The target is a phosphohydrolase from Micrococcales: MTDSRIDDPVVSAARAIATIAHRGQTDKLGQNYIEHPRRVAGCVSEPTEQAIAWLHDVLEDTDVTEHDLREAGIPDDVIAGVRLMTRSDDISDAQYYAAIAANPQVRAVKLADIADNTADWRVAQLDAPTRERLAAKYAKARAALGA

The starting design is a 90-residue minibinder: MSSKKEKKVIIEFIKDIAEILMEKAPEHKPFIKFIRKRLERLPEGGEDPEDIIDLLAKVVKELVLLDEEDHEKLKKEFKELFKKMKKKKQ

Predicted structure:
Amino acid sequence: MTDSRIDDPVVSAARAIATIAHRGQTDKLGQNYIEHPRRVAGCVSEPTEQAIAWLHDVLEDTDVTEHDLREAGIPDDVIAGVRLMTRSDDISDAQYYAAIAANPQVRAVKLADIADNTADWRVAQLDAPTRERLAAKYAKARAALGA
Amino acid sequence: MSSKKEKKVIIEFIKDIAEILMEKAPEHKPFIKFIRKRLERLPEGGEDPEDIIDLLAKVVKELVLLDEEDHEKLKKEFKELFKKMKKKKQ
Repeated sequence: MTDSRIDDPVVSAARAIATIAHRGQTDKLGQNYIEHPRRVAGCVSEPTEQAIAWLHDVLEDTDVTEHDLREAGIPDDVIAGVRLMTRSDDISDAQYYAAIAANPQVRAVKLADIADNTADWRVAQLDAPTRERLAAKYAKARAALGA
Repeated sequence: MSSKKEKKVIIEFIKDIAEILMEKAPEHKPFIKFIRKRLERLPEGGEDPEDIIDLLAKVVKELVLLDEEDHEKLKKEFKELFKKMKKKKQ
């Protein structure tokens, strides 16, 4: 390992915030939850996309708020992307996906998120009814995003 | 349950490390201030100082992408510094 170069400072801060915020959380396979944002960030190339990917579940799944992100120095365009990735009871699935589709950077992150959630090594460990339900769910999501 | 003395020492440790980080990485000052505030709350919630030290080292690892060898070295150095701070507070 010879390249430990610091990349974009916003990406570095986003990575560290997500690590703290998701501390102690596990996925359905019992693995540290932070590994999901890490893999998603690895599938996008632009720094803004990478920062959104690292933070994409922070507002939904942790006690970190938009105010916290702003106070920590996260730029408004990254925060807006994380907000678009965050579900709420006030927004239908159709509205959610339409807003994401209208923002190419967030769309790229959401497609990478779906790809990670449907990766063969992850879904192979689910029972067949659950696998089929998730496959149908994410097929609809991809269609809504034009993929 | 941690003693009140140990809670004060770990909070002082967090502050000292944050100051060093802000001097070494001024571009990250807002983030370091945010993390300091969050970590300083953990002792009152009963979090073990060793776990807080490990978390702080992990924050540094993720901030600058330390490899595992440097990450383990940093954890050891933080634990040694914390032990020294506890002895001075006796």

The site centres on a target helix that displays Pro9, Ser12, Ala13, Ala16, Ile17, Thr19 and Ile20. Charged residues border this largely nonpolar face, among them Arg15, Arg23, Arg38, Asp63 and Asp68, and Ala72 lies on a neighbouring helix. All structures and outcomes here are predictions, and real binding may differ. Each design is made from the best one so far, called the template, and swaps always refer to the binder.

## Design 1: P30V+I35V+L65R

Pro30 and Ile35, in the binder's second helix, rest on the target's Ala72 and Ile20, while loop residue Leu65 lies against its Arg15. Predicted binding falls far behind the template's, and no reliable pose emerges. Setting an arginine beside Arg15 may cause repulsion, though either valine could also contribute.

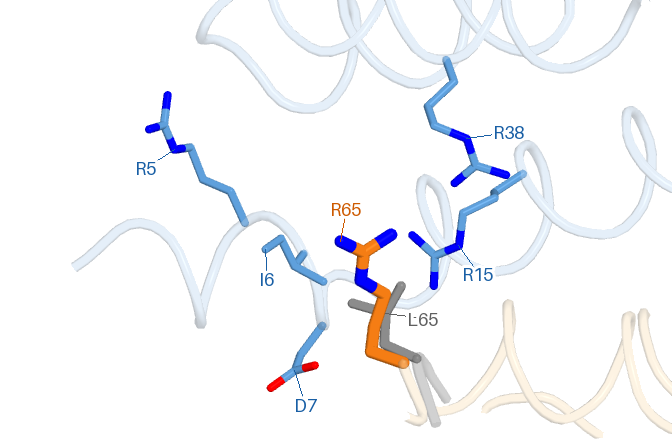
L65R near the target's Asp7 and Arg15, with the old side chain gray, the new one orange and target residues blue. Only one of the repeated predictions is pictured each time, with dashes for its possible hydrogen bonds; the description keeps to bonds found in a majority of the models.

## Design 2: V59W+E62T+L63A

On the binder's third helix, Val59 touches the target's Ile20, Glu62 forms salt bridges with its Arg15 and Arg38, and Leu63 meets its Ser12. The template is expected to remain much the better binder. The variant cannot be placed with confidence, plausibly because threonine gives up the charge pairing and tryptophan crowds a small space.

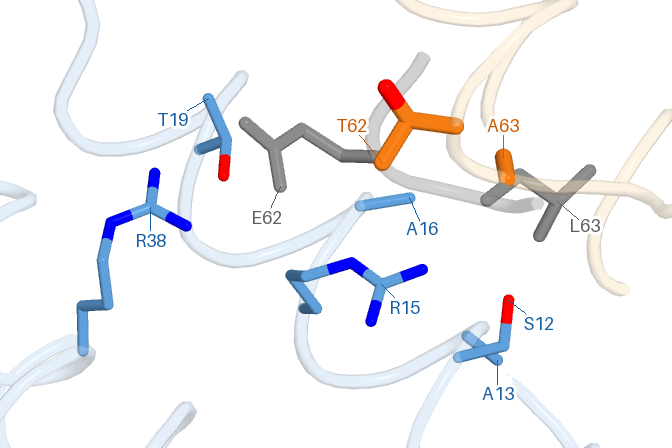
E62T and L63A beside the target's Ser12, Arg15 and Arg38.

## Design 3: F34L+K58Y+V59E

The binder's Phe34 covers the target's Asp68 and Ala72, with Lys58 on target Thr19 and Val59 on Ile20. The modelled interface binds far worse and has no dependable geometry. A carboxylate against Ile20 would be costly to bury, and leucine offers less surface than the ring.

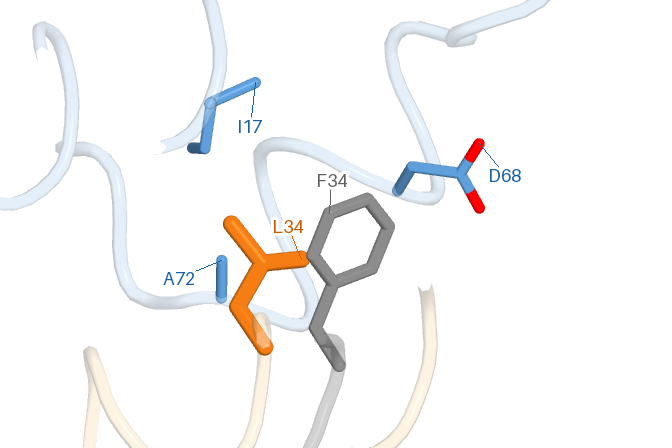
F34L with the target's Ile17, Asp68 and Ala72.

## Design 4: L42I+L55T+E62M

The binder's Leu42 grazes the target's Arg23, Leu55 leans on it, and Glu62 pairs with target Arg15 and Arg38. Against the template, the prediction is much worse, with no trustworthy pose. Methionine has the reach of glutamate without its charge, so the lost salt bridges are a likely cause.

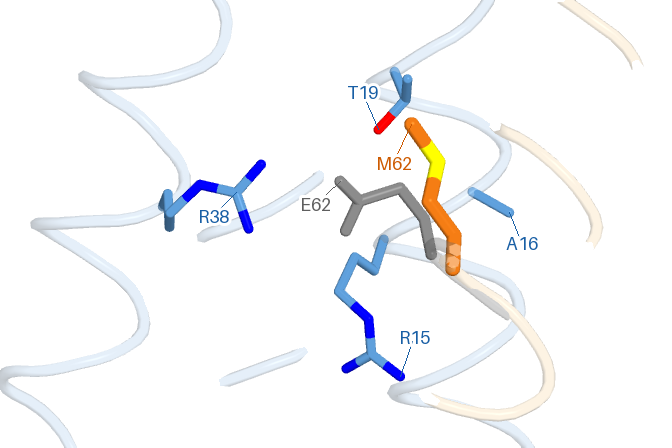
E62M, laid onto the template's pose, near the target's Arg15 and Arg38.

## Design 5: L42I+K58E+L63I

The binder's Leu42 lies at the edge of target Arg23, Lys58 rests on Thr19, and Leu63 packs against Ser12 and hydrogen-bonds to it through the backbone. By the model's reckoning, this is a far weaker binder. Neither isoleucine holds a contact, Glu58 only brushes Thr19, and Glu62 loses its bridge to the target's Arg38. Branching close to the backbone may fit poorly at position 63.

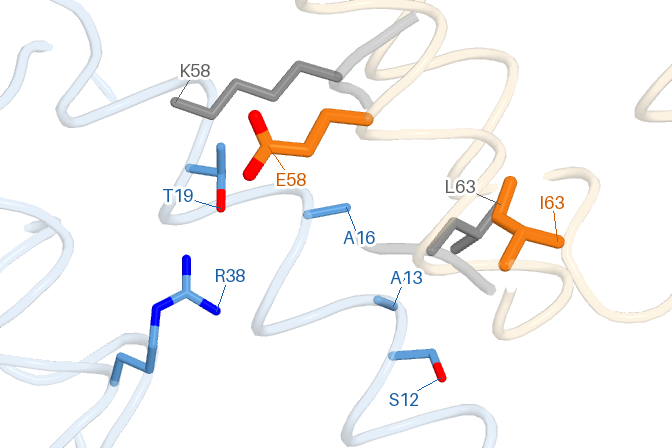
L63I and K58E with the target's Ser12, Ala16 and Thr19.

## Design 6: H28F+L39F

The binder's His28 sits in a loop against the target's Pro9, and Leu39, in the second helix, has no lasting contact. In silico this looks like an upgrade, and both swaps enter the template. Phe28 spans Pro9 and Ser12, Phe39 reaches Ile20, and Phe34 picks up the target's Ile17. Wider coverage of the nonpolar face probably explains the gain.

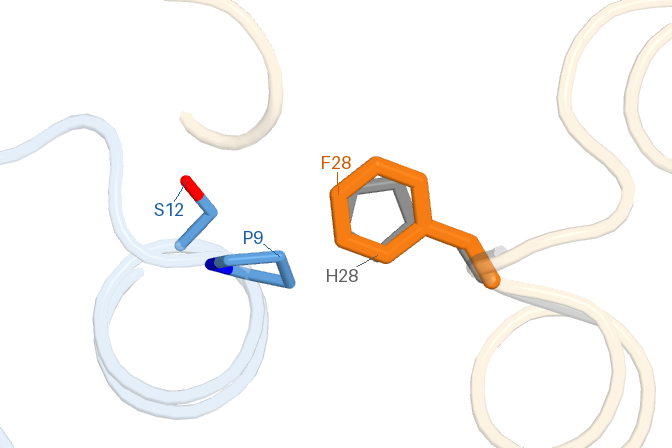
H28F against the target's Pro9 and Ser12.

## Design 7: E47P+L63K

The binder's loop residue Glu47 forms a salt bridge with target Arg23, and Leu63 sits on Ser12. Computed binding trails the template's by a wide margin, and the pose is uncertain. Proline cannot pair with Arg23, while lysine brings positive charge close to the target's Arg15; either could be responsible.

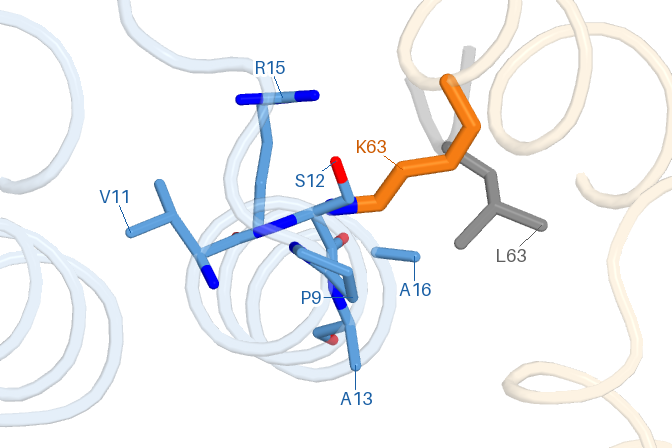
L63K, laid onto the template's pose, near the target's Ser12, Arg15 and Ala16.

## Design 8: K5L+I35L+D67T

Of these binder residues, only Ile35 holds a contact, with the target's Ile20. The variant is predicted to outperform the template and replaces it. Leu35 merely skims Ile20, but the binder's Phe31 and Arg38 now pack there, and Pro30 reaches target Gly73. Leucine may let its neighbours settle differently, although Leu5 and Thr67, both free of steady contacts, could act indirectly.

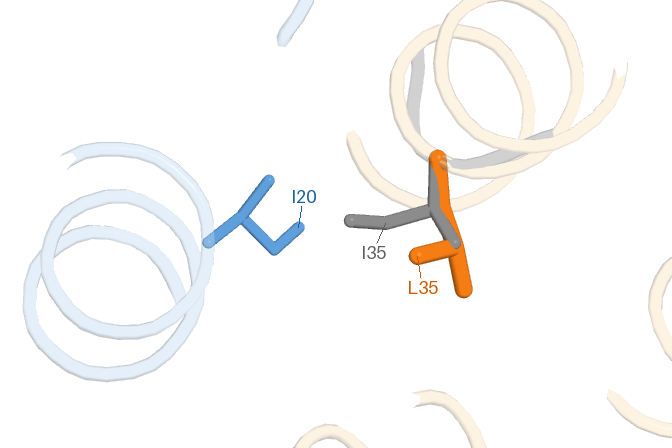
I35L beside the target's Ile20.

## Design 9: F31R+F34L+L66A

The binder's Phe31 covers target Ala16, Ile17 and Ile20, Phe34 spans Ile17, Asp68 and Ala72, and Leu66 makes no regular contact. The interface is expected to bind far worse, and no convincing pose is found. Arginine probably pays heavily for entering this nonpolar patch, just as the ring next to it is removed.

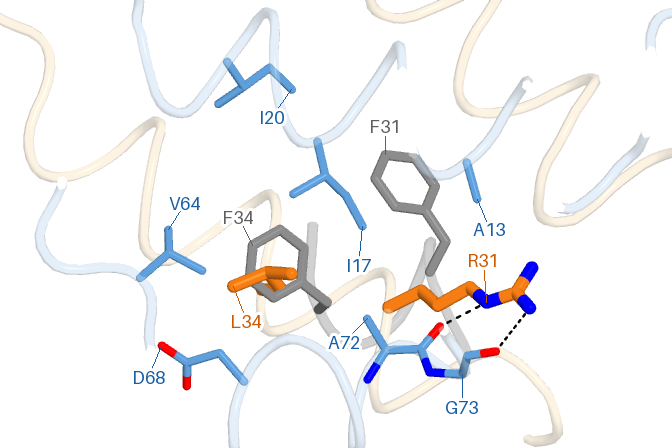
F31R and F34L among the target's Ile17, Ile20, Asp68 and Ala72.

## Design 10: F28H+L65N

The binder's Phe28 touches target Pro9 and Ser12, and Leu65 touches Arg15. The prediction is about level with the template, which stays. His28 keeps only Pro9, and Asn65 lightly meets the target's Asp7 and Arg15. Since histidine returns at no evident cost, L39F may have mattered more in Design 6, though neither swap is tested alone.

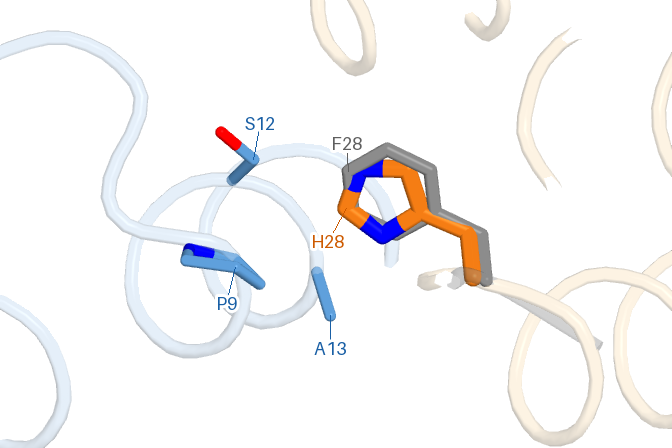
F28H with the target's Pro9, Ser12 and Ala13.

## Design 11: L35F+R38K+E62W

The binder's Leu35 skims target Ile20, its Arg38 packs there and pairs with Asp63, and its Glu62 bridges to the target's own Arg38. The model rates this a much weaker binder and gives it no secure pose. The new rings may overcrowd the helix face, and tryptophan also forfeits a salt bridge.

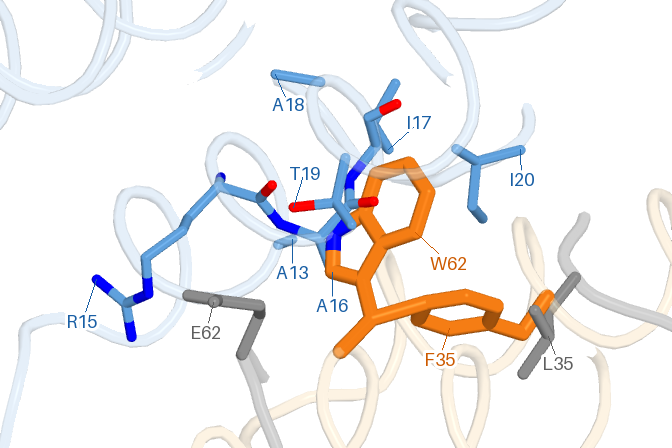
E62W and L35F, laid onto the template's pose, by the target's Arg15, Ala16 and Ile20.

## Design 12: F28L+F31V+L55F

The binder's Phe28 lies on target Pro9 and Ser12, Phe31 on Ala16, Ile17 and Ile20, and Leu55 on Arg23. Computationally, this is a steep downgrade. Leu28 loses its hold, and Val31 touches Ala13 and Ile17 but lacks the former backbone hydrogen bond to Ala72. Phe55 spreads over Thr19, Ile20 and Arg23, while Phe39 and Leu63 lose their packing, suggesting that its bulk shifts the binder.

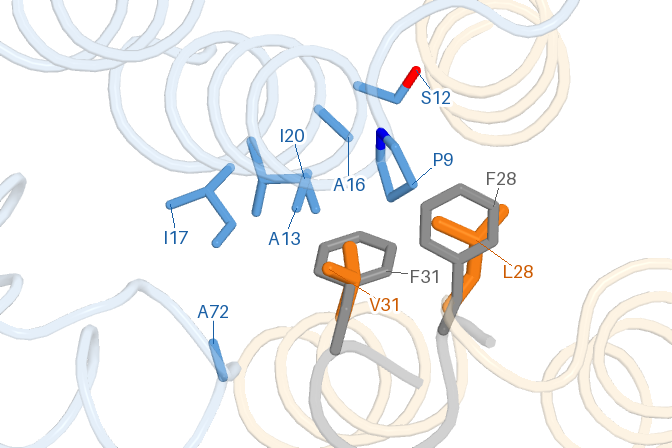
F31V and F28L along the target's Pro9, Ala13, Ile17 and Ala72.

## Design 13: F34Y+V59L+L66W

The binder's Phe34 lies across target Ile17, Asp68 and Ala72, Val59 meets Ile20, and Leu66 has no stable partner. Predicted binding drops far below the template's, leaving the pose unresolved. Every swap adds bulk, and there may be no room for a hydroxyl at 34 or a longer chain at 59.

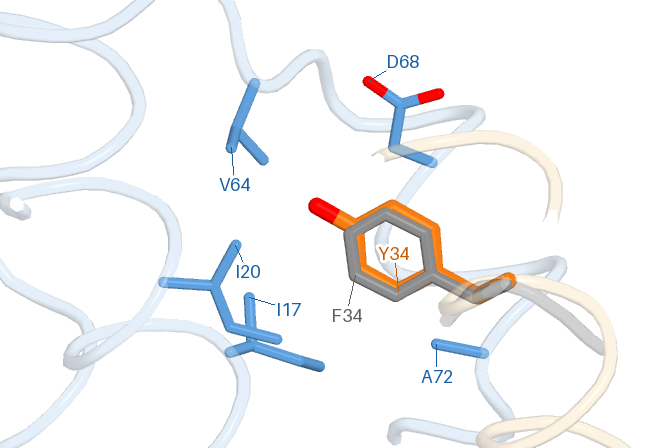
F34Y with the target's Ile17, Val64, Asp68 and Ala72.

## Design 14: F34K+E62Q+L65R

The binder's Phe34 packs between target Ile17 and Ala72, Glu62 pairs with the target's Arg38, and Leu65 rests on Arg15. The template is expected to bind much better than this variant, which has no credible pose. Each swap makes the binder more positive, which probably suits neither the nonpolar patch nor the target's arginines.

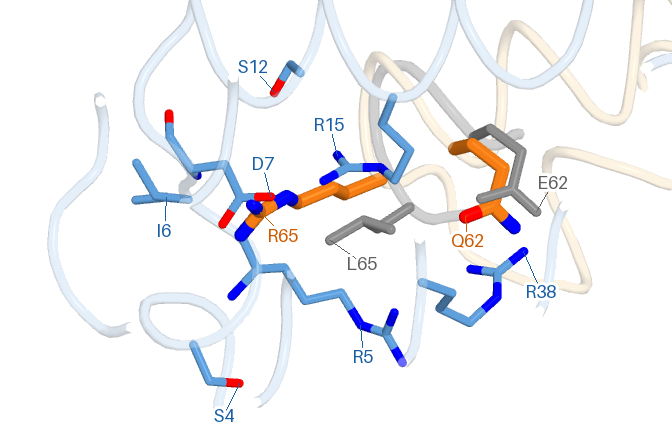
E62Q and L65R, laid onto the template's pose, near the target's Arg15 and Arg38.

## Design 15: F28Y+P30G+R38N

The binder's Phe28 touches target Pro9 and Ser12, Pro30 touches Ala72 and Gly73, and Arg38 engages Ile20 and Asp63. The computed interface binds far worse. Tyr28 extends to Ala13, but Gly30 hardly reaches Ala72, and Asn38 trades the salt bridge for a hydrogen bond to target Arg23. Phe31 and Phe34 also release Ala72, so the second helix appears to slip.

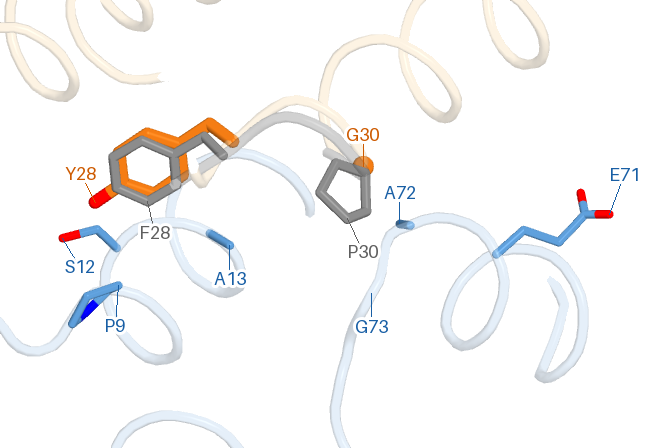
F28Y and P30G near the target's Pro9, Ser12 and Ala72.

## Design 16: A25Y+F31V+K58L

The binder's loop residue Ala25 has no steady contact, Phe31 covers target Ala16, Ile17 and Ile20, and Lys58 rests on Thr19. The prediction is better, and this becomes the template. Val31 packs on Ala13 and Ile17 and, unlike in Design 12, keeps the backbone bond to Ala72. Leu58 stays on Thr19, while Tyr25 finds no target partner. Binder Leu35 gains Ala16, Phe34 gains the target's Val64, and binder Arg38 adds a bridge to Asp68. Valine may allow a closer approach, but its benefit cannot be separated from the accompanying swaps.

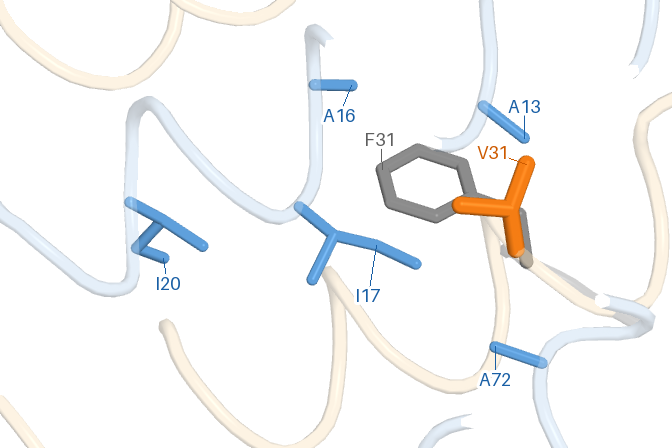
F31V with the target's Ala13, Ile17 and Ala72.

## Design 17: I17V+V64L+L65N

The binder's Ile17 has no persistent target contact, its Val64 touches target Ile6, and Leu65 lies on Arg15. The model finds this about as good a binder as the template, which is kept. Val17 stays clear of the target, Leu64 loses Ile6, and Asn65 brushes Arg5, Asp7 and Arg15. These edge contacts seem to contribute little.

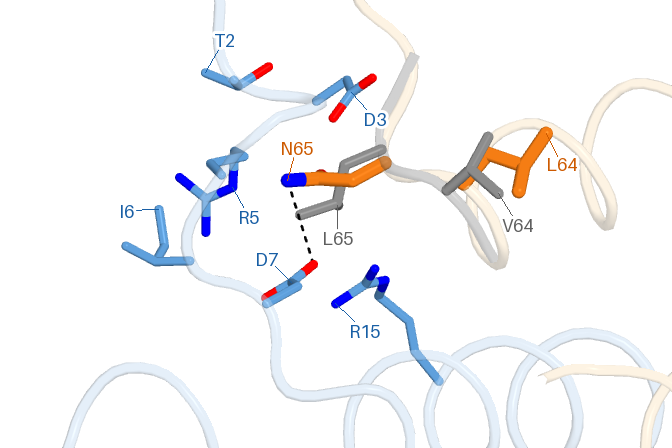
L65N and V64L near the target's Arg5, Ile6, Asp7 and Arg15.

## What the target asks of a binder

Design 16 is the best overall, with a confidently modelled interface and far better predicted binding than the start. It carries K5L+A25Y+H28F+F31V+I35L+L39F+K58L+D67T: MSSKLEKKVIIEFIKDIAEILMEKYPEFKPVIKFLRKRFERLPEGGEDPEDIIDLLALVVKELVLLTEEDHEKLKKEFKELFKKMKKKKQ

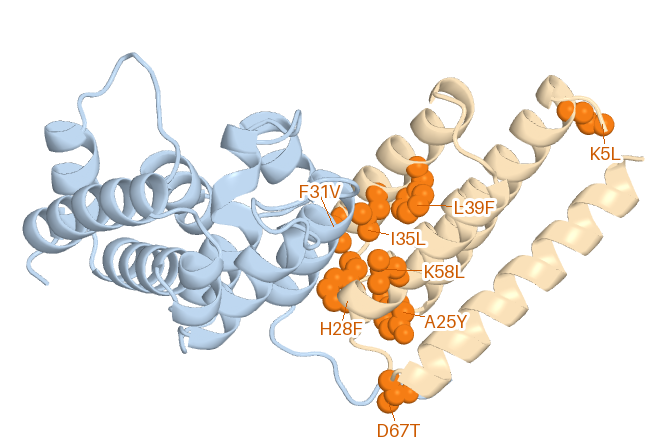
The final complex, with the target pale blue, the binder pale orange and side chains that differ from the start as orange spheres.

The predictions favor closely fitted nonpolar side chains over the target's helix from Ala13 to Ile20: valine or phenylalanine at binder position 31, Phe34, Leu35 and Phe39. Pro30 and the backbone of residue 31 hold the target's Ala72, while Leu55, Leu58 and Leu63 cover its Arg23, Thr19 and Ser12.

Around this core, they favor complementary charges. Binder Glu62 faces the target's Arg15 and Arg38, Glu47 faces Arg23, and binder Arg38 and Arg41 face Asp63, with Arg38 also reaching Asp68. The rim appears more forgiving, accepting histidine or phenylalanine at 28 and leucine or asparagine at 65.

Every design that replaces binder Pro30, Phe34, Arg38, Leu55, Val59, Glu62 or Leu63 is predicted to bind far worse, although always alongside other swaps, so no single loss is proven decisive. The models argue against charge in the nonpolar patch, positive residues near the target's Arg15, and extra bulk where the helices already meet.